# Reading a Nanobody Interface: Questions Around One Arginine

What does a binder do with an arginine at the heart of its site? This side chain is long, positively charged and flat at its tip, so it can pair with an acid, hydrogen-bond, or lie against an aromatic ring. Such an arginine sits in a helix of our target, an ArdC-like antirestriction protein from Sphingomonadaceae (the sequence may be one domain of it). The binder is a nanobody, a single antibody domain that reaches its target mainly through three loops, CDR1 to CDR3.

Target: MLGIRRPFRGPDYHSLWATQRGADHRVGGSQAFYHTRDDYIQMPPFKVFHSADDYYATLAHEAVHLAGHESRLNRKTLISTSRADYARDELVAELGACFIGAIVGFKVEEREDHAAYLEHWLTALRNDKRAIFEAAREAQNAADYLLAMMLDQGG

Starting nanobody: QVQLVESGGGLVQPGGSLRLSCAASGFSSSNVMMSWVRQAPGEGFEWVSSIIRGREINDGDSAKGRFTTSRDDAKNTLYLQMSNLQPEDTGVYYCATDKFGLDIGEFTSWGQGTQVTVSS

In silico complex, binder last:
């Protein structure tokens, strides 16, 4: 007897990729990233991830950075050269992945580094409540932007 | 193993320019933060700049807009273009890497350093 679990439903992994339609997508290497100056996302091959949730949580993190590009949401912490703004934009991306995962149905904690990322960036900003609230707002803005594109593609 | 080899240091007159290079091996991803750190004679380490995913991070304190950090991902090489050099820029310049890269104490791999001397 073979038990087959159904994949997660709703606007799923394919719909998340559709939100990147205007950006260069590359497969390769051992690490995922959004390249801020050249405006592209790179993902390792799907097969090297521990789970589908791990893959899509990682992709969502990078897509939140992509949403900040000047041609999209134009988020200043994405391009600022300060260490504080680097930490802020990493927090935006991790929180945005959480917000997207809650709607799309993937588990962000499947990423091996999730807890370490949050702790590191929150520690870097611990004495700046305004920066933390602003990061959460920007994360919601990015999630809304990306999810709206998915709904527009649902036709 | 990660290996970092700096080059391009030397003696230069005040106001001059130098381009430092750091050849890296043991990784090949722009998602590894690479940093420049310097140490003046008799002083502690001073963070100069970092770059990750095409994003330069410099805060400006040590370079005050005179240094530009870039990275050729295809060659896995970090560069520091220094202009309008002054005697206080004299020191050993190191290339370093780390996952997060926000604090010198977190750097896990270091090169041997290259000497920069700014003198008349």
């Amino acid at each position: 007897m073979l038990g087959i679990r159904r994949p997660f439903r709703g606007p799923d992994y394919h719909s998340l990729w559709a939100t990147q339609r205007g950006a260069d997508h590359r497969v390769g290497g051992s690490q995922a990233f959004y390249h801020t100056r050249d405006d592209y996302i790179q993902m390792p091959p799907f097969k090297v991830f521990h789970s589908a949730d791990d893959y899509y949580a990682t992709l969502a993190h990078e897509a939140v950075h992509l949403a900040g590009h000047e041609s999209r949401l134009n988020r200043k912490t994405l391009i600022s050269t300060s260490r504080a703004d680097y930490a802020r934009d990493e927090l935006v991306a991790e929180l945005g992945a959480c917000f997207i995962g809650a709607i799309v149905g993937f588990k962000v904690e499947e990423r091996e580094d999730h807890a370490a990322y949050l702790e590191h960036w929150l520690t870097a900003l611990r004495n700046d409540k305004r920066a933390i609230f602003e990061a959460a707002r920007e994360a919601q803005n990015a999630a809304d932007y990306l999810l709206a594109m998915m709904l527009d593609q649902g036709g | 193993q990660v290996q970092l080899v700096e080059s391009g240091g030397g003696l230069v007159q005040p106001g001059g320019s130098l381009r430092l290079s750091c050849a890296a091996s043991g990784f090949s991803s722009s998602n590894v933060m690479m940093s420049w750190v310097r140490q003046a004679p008799g002083e502690g380490f001073e963070w100069v700049s970092s770059i990750i995913r095409g994003r330069e991070i410099n805060d400006g304190d040590s370079a005050k807009g005179r240094f530009t950090t870039s990275r050729d991902d295809a060659k896995n090489t970090l560069y520091l273009q220094m202009s309008n050099l002054q005697p206080e820029d004299t020191g050993v310049y190191y290339c370093a890497t780390d996952k997060f890269g926000l604090d010198i104490g977190e750097f896990t791999s270091w090169g041997q350093g290259t000497q920069v001397t700014v003198s008349s």

Residues are numbered sequentially along each chain, not by an antibody scheme. The arginine is the target's R83. In the starting model, the binder's D59 forms a salt bridge with it, while W47, I57 and L102 pack against it. Nearby, the binder's R55 reaches the target's helix end and the loop after it, and F100 meets a second patch around Y117 and H120.

Nothing here was tested at the bench: the structures are computed, and so is every verdict on binding.

Each mutant is compared with the baseline, the best design so far.

## 1. S29H and R55L

Can leucine stand in for arginine in CDR2? The binder's R55 hydrogen-bonds through its side chain to the backbone of the target's T77, L78 and S80, and packs on L78 and Y86. The mutant also carries S29H in CDR1, where S29 lies only lightly against Q31 and F33.

Prediction: the mutant is disfavored by the calculation, and the baseline stays. The model settles on no reliable placement, so new contacts cannot be read. A likely factor is that leucine's side chain cannot hydrogen-bond, though S29H may share the blame.

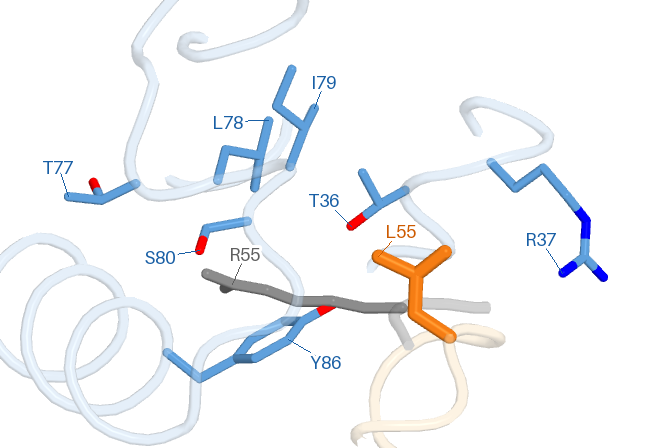
The change R55L, with the old side chain in gray, the new one in orange and target residues in blue, including T77, L78, S80 and Y86. The close-ups each come from a single predicted structure, whose polar contacts are dashed; the text goes by what most predictions agree on, which may be fewer bonds.

## 2. N31P

What if a CDR1 asparagine becomes proline? The binder's N31 hydrogen-bonds to the target's Q31 and to the backbone of A32, and packs on Q31 and F33.

Prediction: the modelled interface deteriorates severely, so the baseline is kept. No dependable pose emerges. Proline is rigid and its side chain cannot hydrogen-bond, which may be why the loop tolerates it poorly.

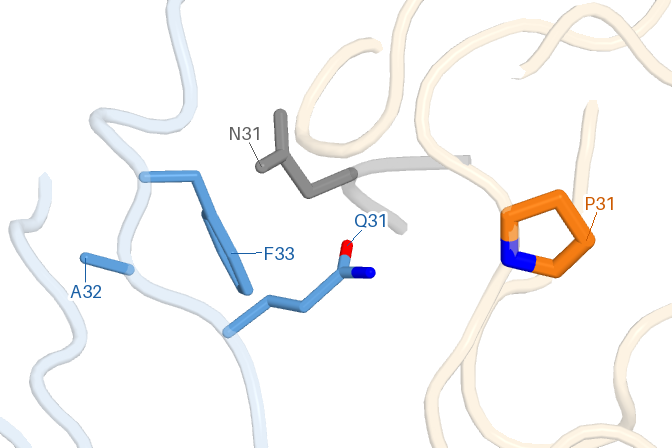
The change N31P, laid onto the earlier design's pose, beside the target's Q31, A32 and F33.

## 3. D59F

Would an aromatic ring serve R83 as well as an acid does? The binder's D59, in CDR2, packs on the target's R83, forms a salt bridge with it and hydrogen-bonds to its backbone.

Prediction: the effect is strongly negative, and D59 stays in the baseline. The mutant's contacts remain unresolved. The probable reason is charge: phenylalanine has none to offer R83.

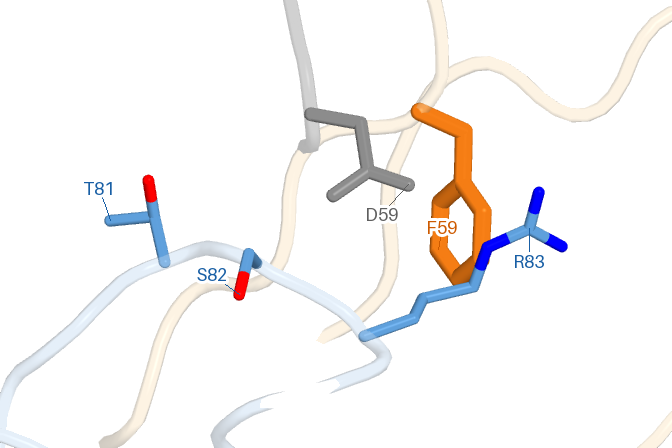
The change D59F, laid onto the earlier design's pose, beside the target's T81, S82 and R83.

## 4. S29T and S30Q

Do small changes at the rim matter? In CDR1, the binder's S29 lightly meets the target's Q31 and F33, and S30 lightly meets F33, H35 and Y40. This mutant makes both side chains larger while keeping them polar.

Prediction: it is a much poorer predicted binder, and the baseline does not move. With no trustworthy pose, and such slight contacts beforehand, the size of this loss goes unexplained.

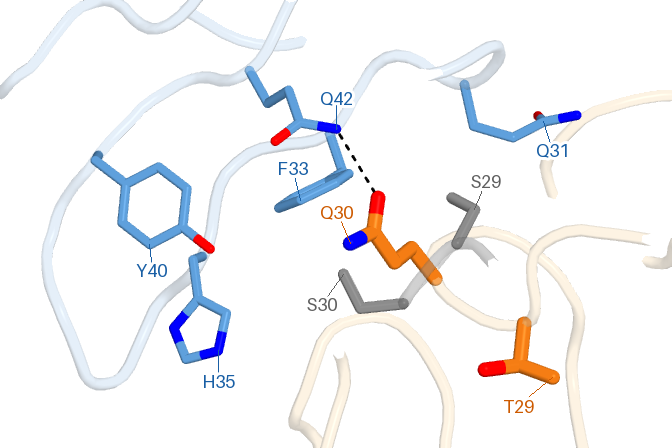
The changes S29T and S30Q, beside target residues including Q31, F33, H35 and Y40.

## 5. R53V and I57L

Can the binder give up a salt bridge in CDR2? Its R53 pairs with the target's E90, packs on F33 and Y34, and hydrogen-bonds with T36 through its backbone. The mutant replaces it with valine, and also turns I57, which packs on R83 and Y86, into leucine.

Prediction: the modelled interface improves, and both changes enter the baseline. V53 keeps only the packing on F33, while L57 packs on T81 as well as R83 and Y86. Elsewhere, D59 gains a backbone hydrogen bond with T81, and F100 gains packing on A116 and a backbone hydrogen bond to H120; N31 loses its contacts with Q31 and A32. Greasy side chains plausibly suit this aromatic-rich surface, but the two changes are not separated.

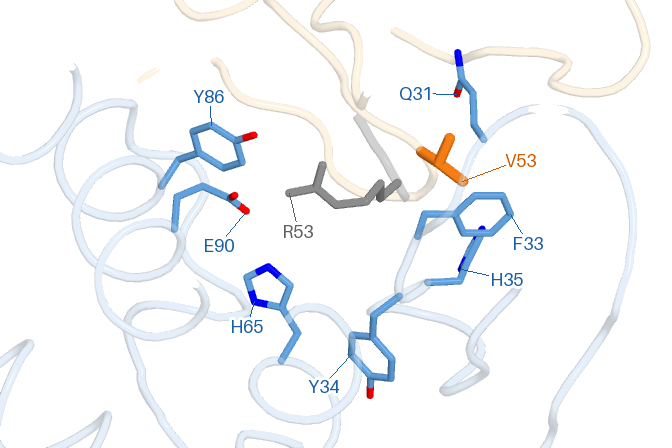
The change R53V, beside target residues including F33, Y34 and E90.

## 6. S30K and R55G

What happens when a side chain is added at one position and removed at another? The binder's S30 lies lightly against the target's Q31. R55 still holds the backbone of T77, L78 and S80, and packs on L78 and Y86. Here S30 becomes lysine and R55 becomes glycine.

Prediction: the calculation strongly disfavors the mutant, so neither change is carried forward. Its new contacts cannot be trusted. Glycine has no side chain with which to replace R55's interactions, a likely contributor, but the effect of S30K is not isolated.

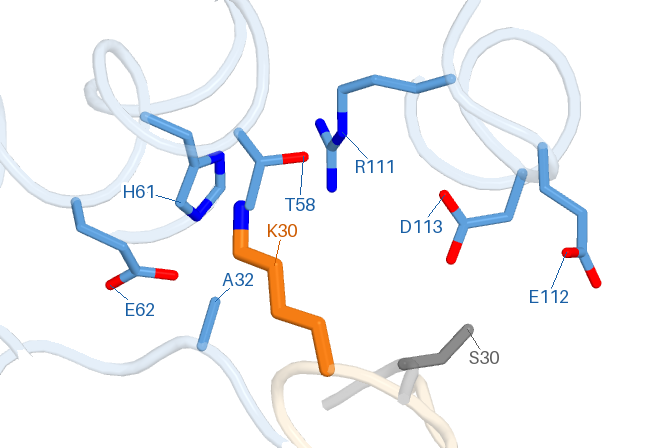
The change S30K, beside target residues including A32, E62, E112 and D113.

## 7. G54N, R55I and D59E

Is it enough to keep the acid at position 59 but make it longer? The binder's D59 now hydrogen-bonds with T81 through its backbone, besides its packing, salt bridge and side-chain hydrogen bond at R83. The mutant makes it glutamate, turns R55, with its hold on T77, L78, S80 and Y86, into isoleucine, and turns G54, whose backbone hydrogen-bonds to T36, into asparagine.

Prediction: this is a poorer predicted binder, and the baseline stands. E59 keeps the salt bridge and both kinds of hydrogen bond, but packs on S82 instead of R83. N54 packs on H35 and loses the bond to T36, I55 only grazes Y86, and S30 gains a backbone hydrogen bond to Q31. The loss may owe much to isoleucine, which cannot hydrogen-bond through its side chain, though three changes came together.

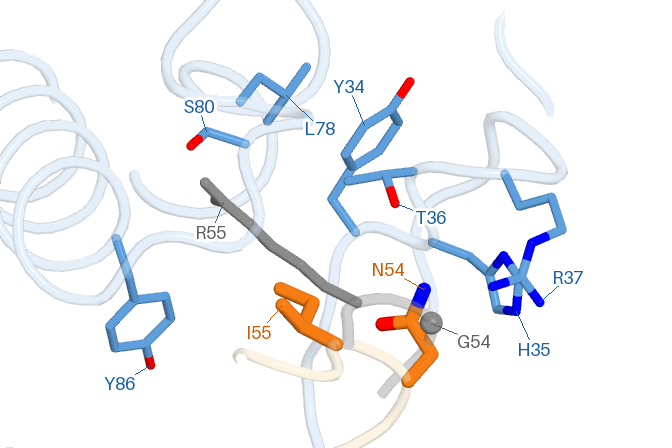
The changes G54N and R55I, beside target residues including H35, T36, L78, S80 and Y86.

## 8. D103Y

R83 can pair with more than one acid, so does it need them all? In the current baseline, the binder's D103, in CDR3, also forms a salt bridge with it. The only change here is to tyrosine.

Prediction: the effect is positive, and Y103 joins the baseline. The salt bridge from position 103 gives way to packing on R83. An aromatic ring can sit favorably against an arginine, which probably helps while D59 still supplies a negative charge.

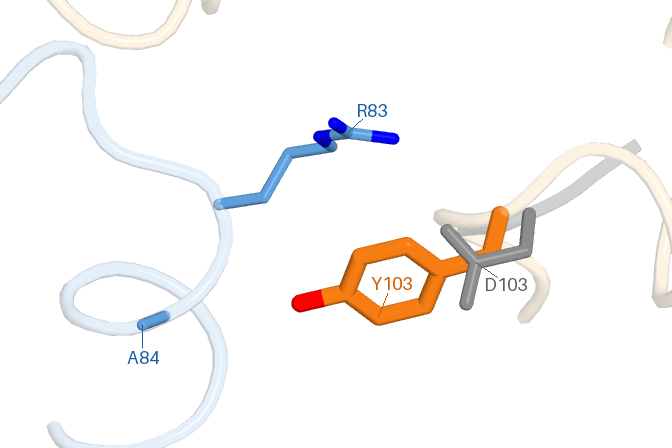
The change D103Y, beside the target's R83 and A84.

## 9. D59Q

Does R83 want the charge at position 59, or just a polar group? Glutamine can hydrogen-bond but is neutral. The binder's D59 brings its salt bridge, packing and hydrogen bond to R83, plus the backbone link with T81.

Prediction: the modelled interface deteriorates sharply, and D59 is retained. No reliable pose shows what Q59 touches. The missing negative charge is the simplest explanation.

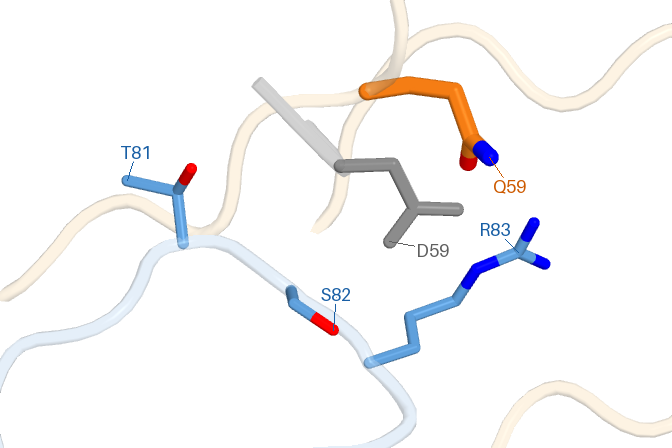
The change D59Q, laid onto the earlier design's pose, beside the target's T81, S82 and R83.

## 10. R55Y, N58A and L102Y

Can aromatic bulk make up for lost polar contacts? The binder's R55 holds the backbone of T77, L78 and S80, and packs on L78 and Y86. N58 hydrogen-bonds with T81 through both backbone and side chain. L102 packs on R83, Y86 and W121, with a backbone hydrogen bond to R83. They become tyrosine, alanine and tyrosine.

Prediction: the mutant is a far poorer predicted binder, and the baseline is unchanged. The new contacts are unresolved. Alanine cannot replace N58's side-chain hydrogen bond, one plausible cost among three changes that cannot be told apart.

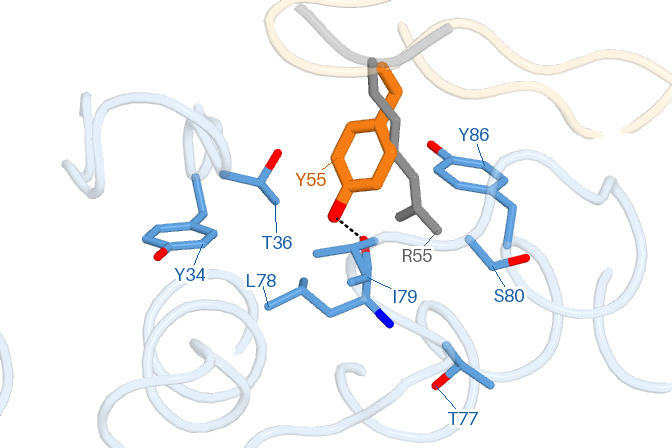
The change R55Y, beside target residues including T77, L78, S80 and Y86.

## 11. R55K and F100L

Will another positive side chain do at position 55? The binder's R55 has its usual contacts with T77, L78, S80 and Y86. The mutant makes it lysine, and also trades F100, which packs on Y117 and H120 and makes a backbone hydrogen bond to H120, for leucine.

Prediction: the calculation finds the mutant about level with the baseline, which therefore stays. K55 still hydrogen-bonds to the backbone of L78 and S80, but loses T77 and the packing. L100 keeps all of F100's contacts. Lysine's ability to hydrogen-bond may explain why so little is lost.

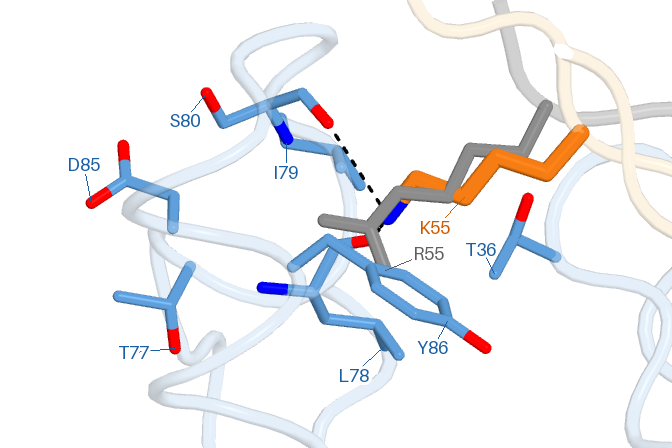
The change R55K, beside target residues including T77, L78, S80 and Y86.

## 12. R55P, D59G and E106L

What if two central CDR2 side chains are cut back together? The binder's R55 grips the backbone of T77, L78 and S80, and D59 engages R83 and T81. The mutant gives them proline and glycine, and turns E106 in CDR3, which lies lightly against H120, into leucine.

Prediction: the effect is strongly negative, and none of the changes is kept. The model offers no dependable pose. Glycine removes the charge that met R83, a likely part of the loss, though the shares are not separated.

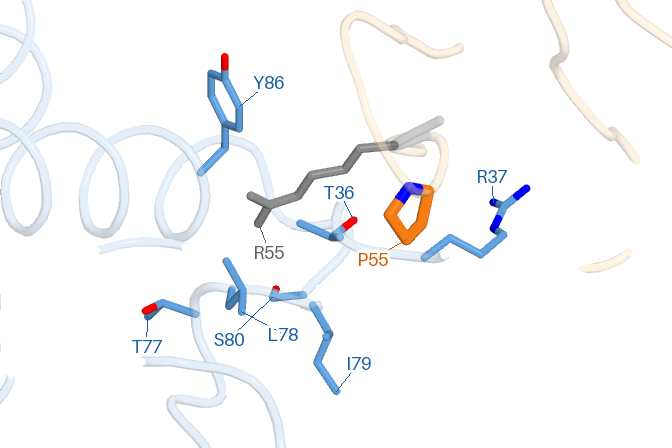
The change R55P, laid onto the earlier design's pose, beside target residues including T77, L78, S80 and Y86.

## 13. M33F

Y86 is aromatic, so would a ring facing it beat methionine? The binder's M33, in CDR1, packs on this tyrosine, and phenylalanine is the only change.

Prediction: the mutant is disfavored by the calculation, and M33 stays. F33 of the binder still packs on the target's Y86, so the listed contacts do not explain the loss. Phenylalanine's stiffer shape may fit less well.

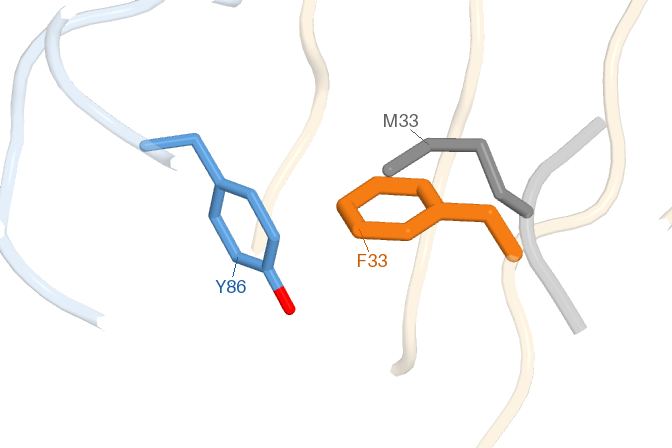
The change M33F, beside the target's Y86.

## 14. R55L, L57Y and Y103G

How much rearrangement can the surroundings of R83 and Y86 take? The binder's R55 contacts T77, L78, S80 and Y86; L57 packs on T81, R83 and Y86; Y103 packs on R83. They become leucine, tyrosine and glycine.

Prediction: the modelled interface is far worse, and the baseline holds. New contacts cannot be read with confidence. Glycine has no side chain to pack on R83, which may contribute, but no single change can be blamed.

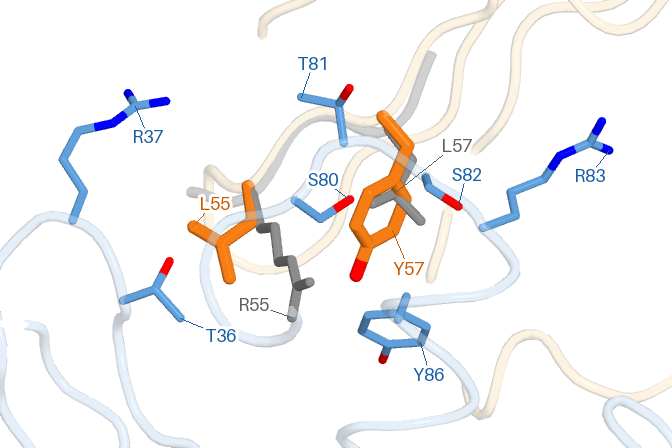
The changes R55L and L57Y, laid onto the earlier design's pose, beside target residues including S80, T81, R83 and Y86.

## 15. I52V, K99R and F100W

Can the binder be refined by swapping like for like? Its I52 packs on Y86, K99 forms a salt bridge with D113, and F100 packs on Y117 and H120, with a backbone hydrogen bond to H120. The mutant brings in valine, arginine and tryptophan.

Prediction: this is a better predicted binder, and all three changes join the baseline. V52 still packs on Y86, and R99 keeps the salt bridge. W100 packs on D113, A116, Y117 and H120, though the backbone bond to H120 is gone. Tryptophan's larger aromatic surface may be what helps, but the trio is not taken apart.

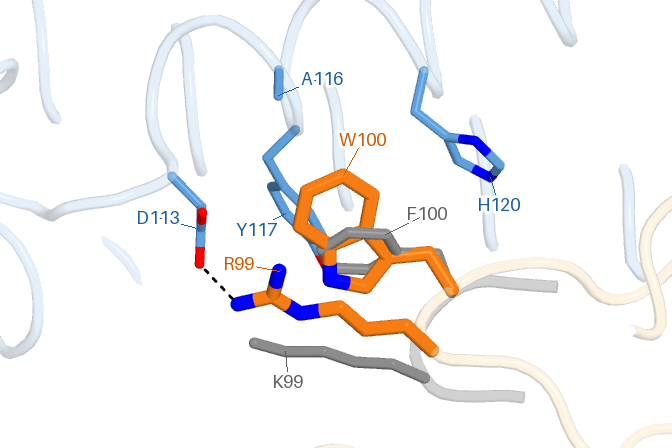
The changes K99R and F100W, beside the target's D113, A116, Y117 and H120.

## The final design

The last baseline is the best design overall. It carries I52V, R53V, I57L, K99R, F100W and D103Y, and is predicted to bind far better than the start, with moderate confidence in its modelled interface.

Final nanobody: QVQLVESGGGLVQPGGSLRLSCAASGFSSSNVMMSWVRQAPGEGFEWVSSIVVGRELNDGDSAKGRFTTSRDDAKNTLYLQMSNLQPEDTGVYYCATDRWGLYIGEFTSWGQGTQVTVSS

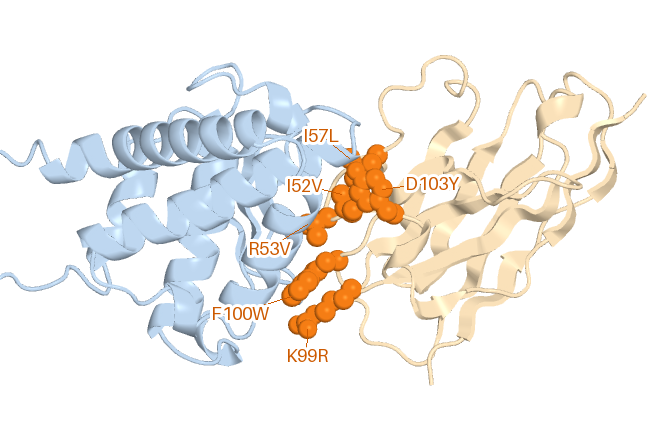
The whole final complex, with the target in pale blue, the binder in pale orange and the side chains that differ from the start as orange spheres.

## What this target wants from a binder

The predictions favor a negative charge facing R83 from position 59. Phenylalanine and glutamine, each tried alone there, are strongly disfavored; glutamate keeps the salt bridge but appears only in a poorer trio. At 103, tyrosine is favored over aspartate, so R83 seems best served by one acid with an aromatic neighbor.

Position 55 favors a long side chain that can hydrogen-bond to the backbone of T77, L78 and S80. Arginine is the safe choice and lysine looks tolerable. Leucine, glycine, isoleucine, tyrosine and proline occur only in poorer mutants, always alongside other changes.

Around F33 and Y86, the predictions favor modest greasy side chains: valine at 52 and 53, leucine at 57, methionine at 33. The first three were never tested singly. Near D113 and Y117, they favor a positive charge at 99 and a broad aromatic at 100, again with credit shared.

What should be avoided? Chiefly, losing the acid at 59, and casually altering CDR1: every change tried at 29, 30, 31 and 33 sits in a poorer mutant, even where the contacts do not say why.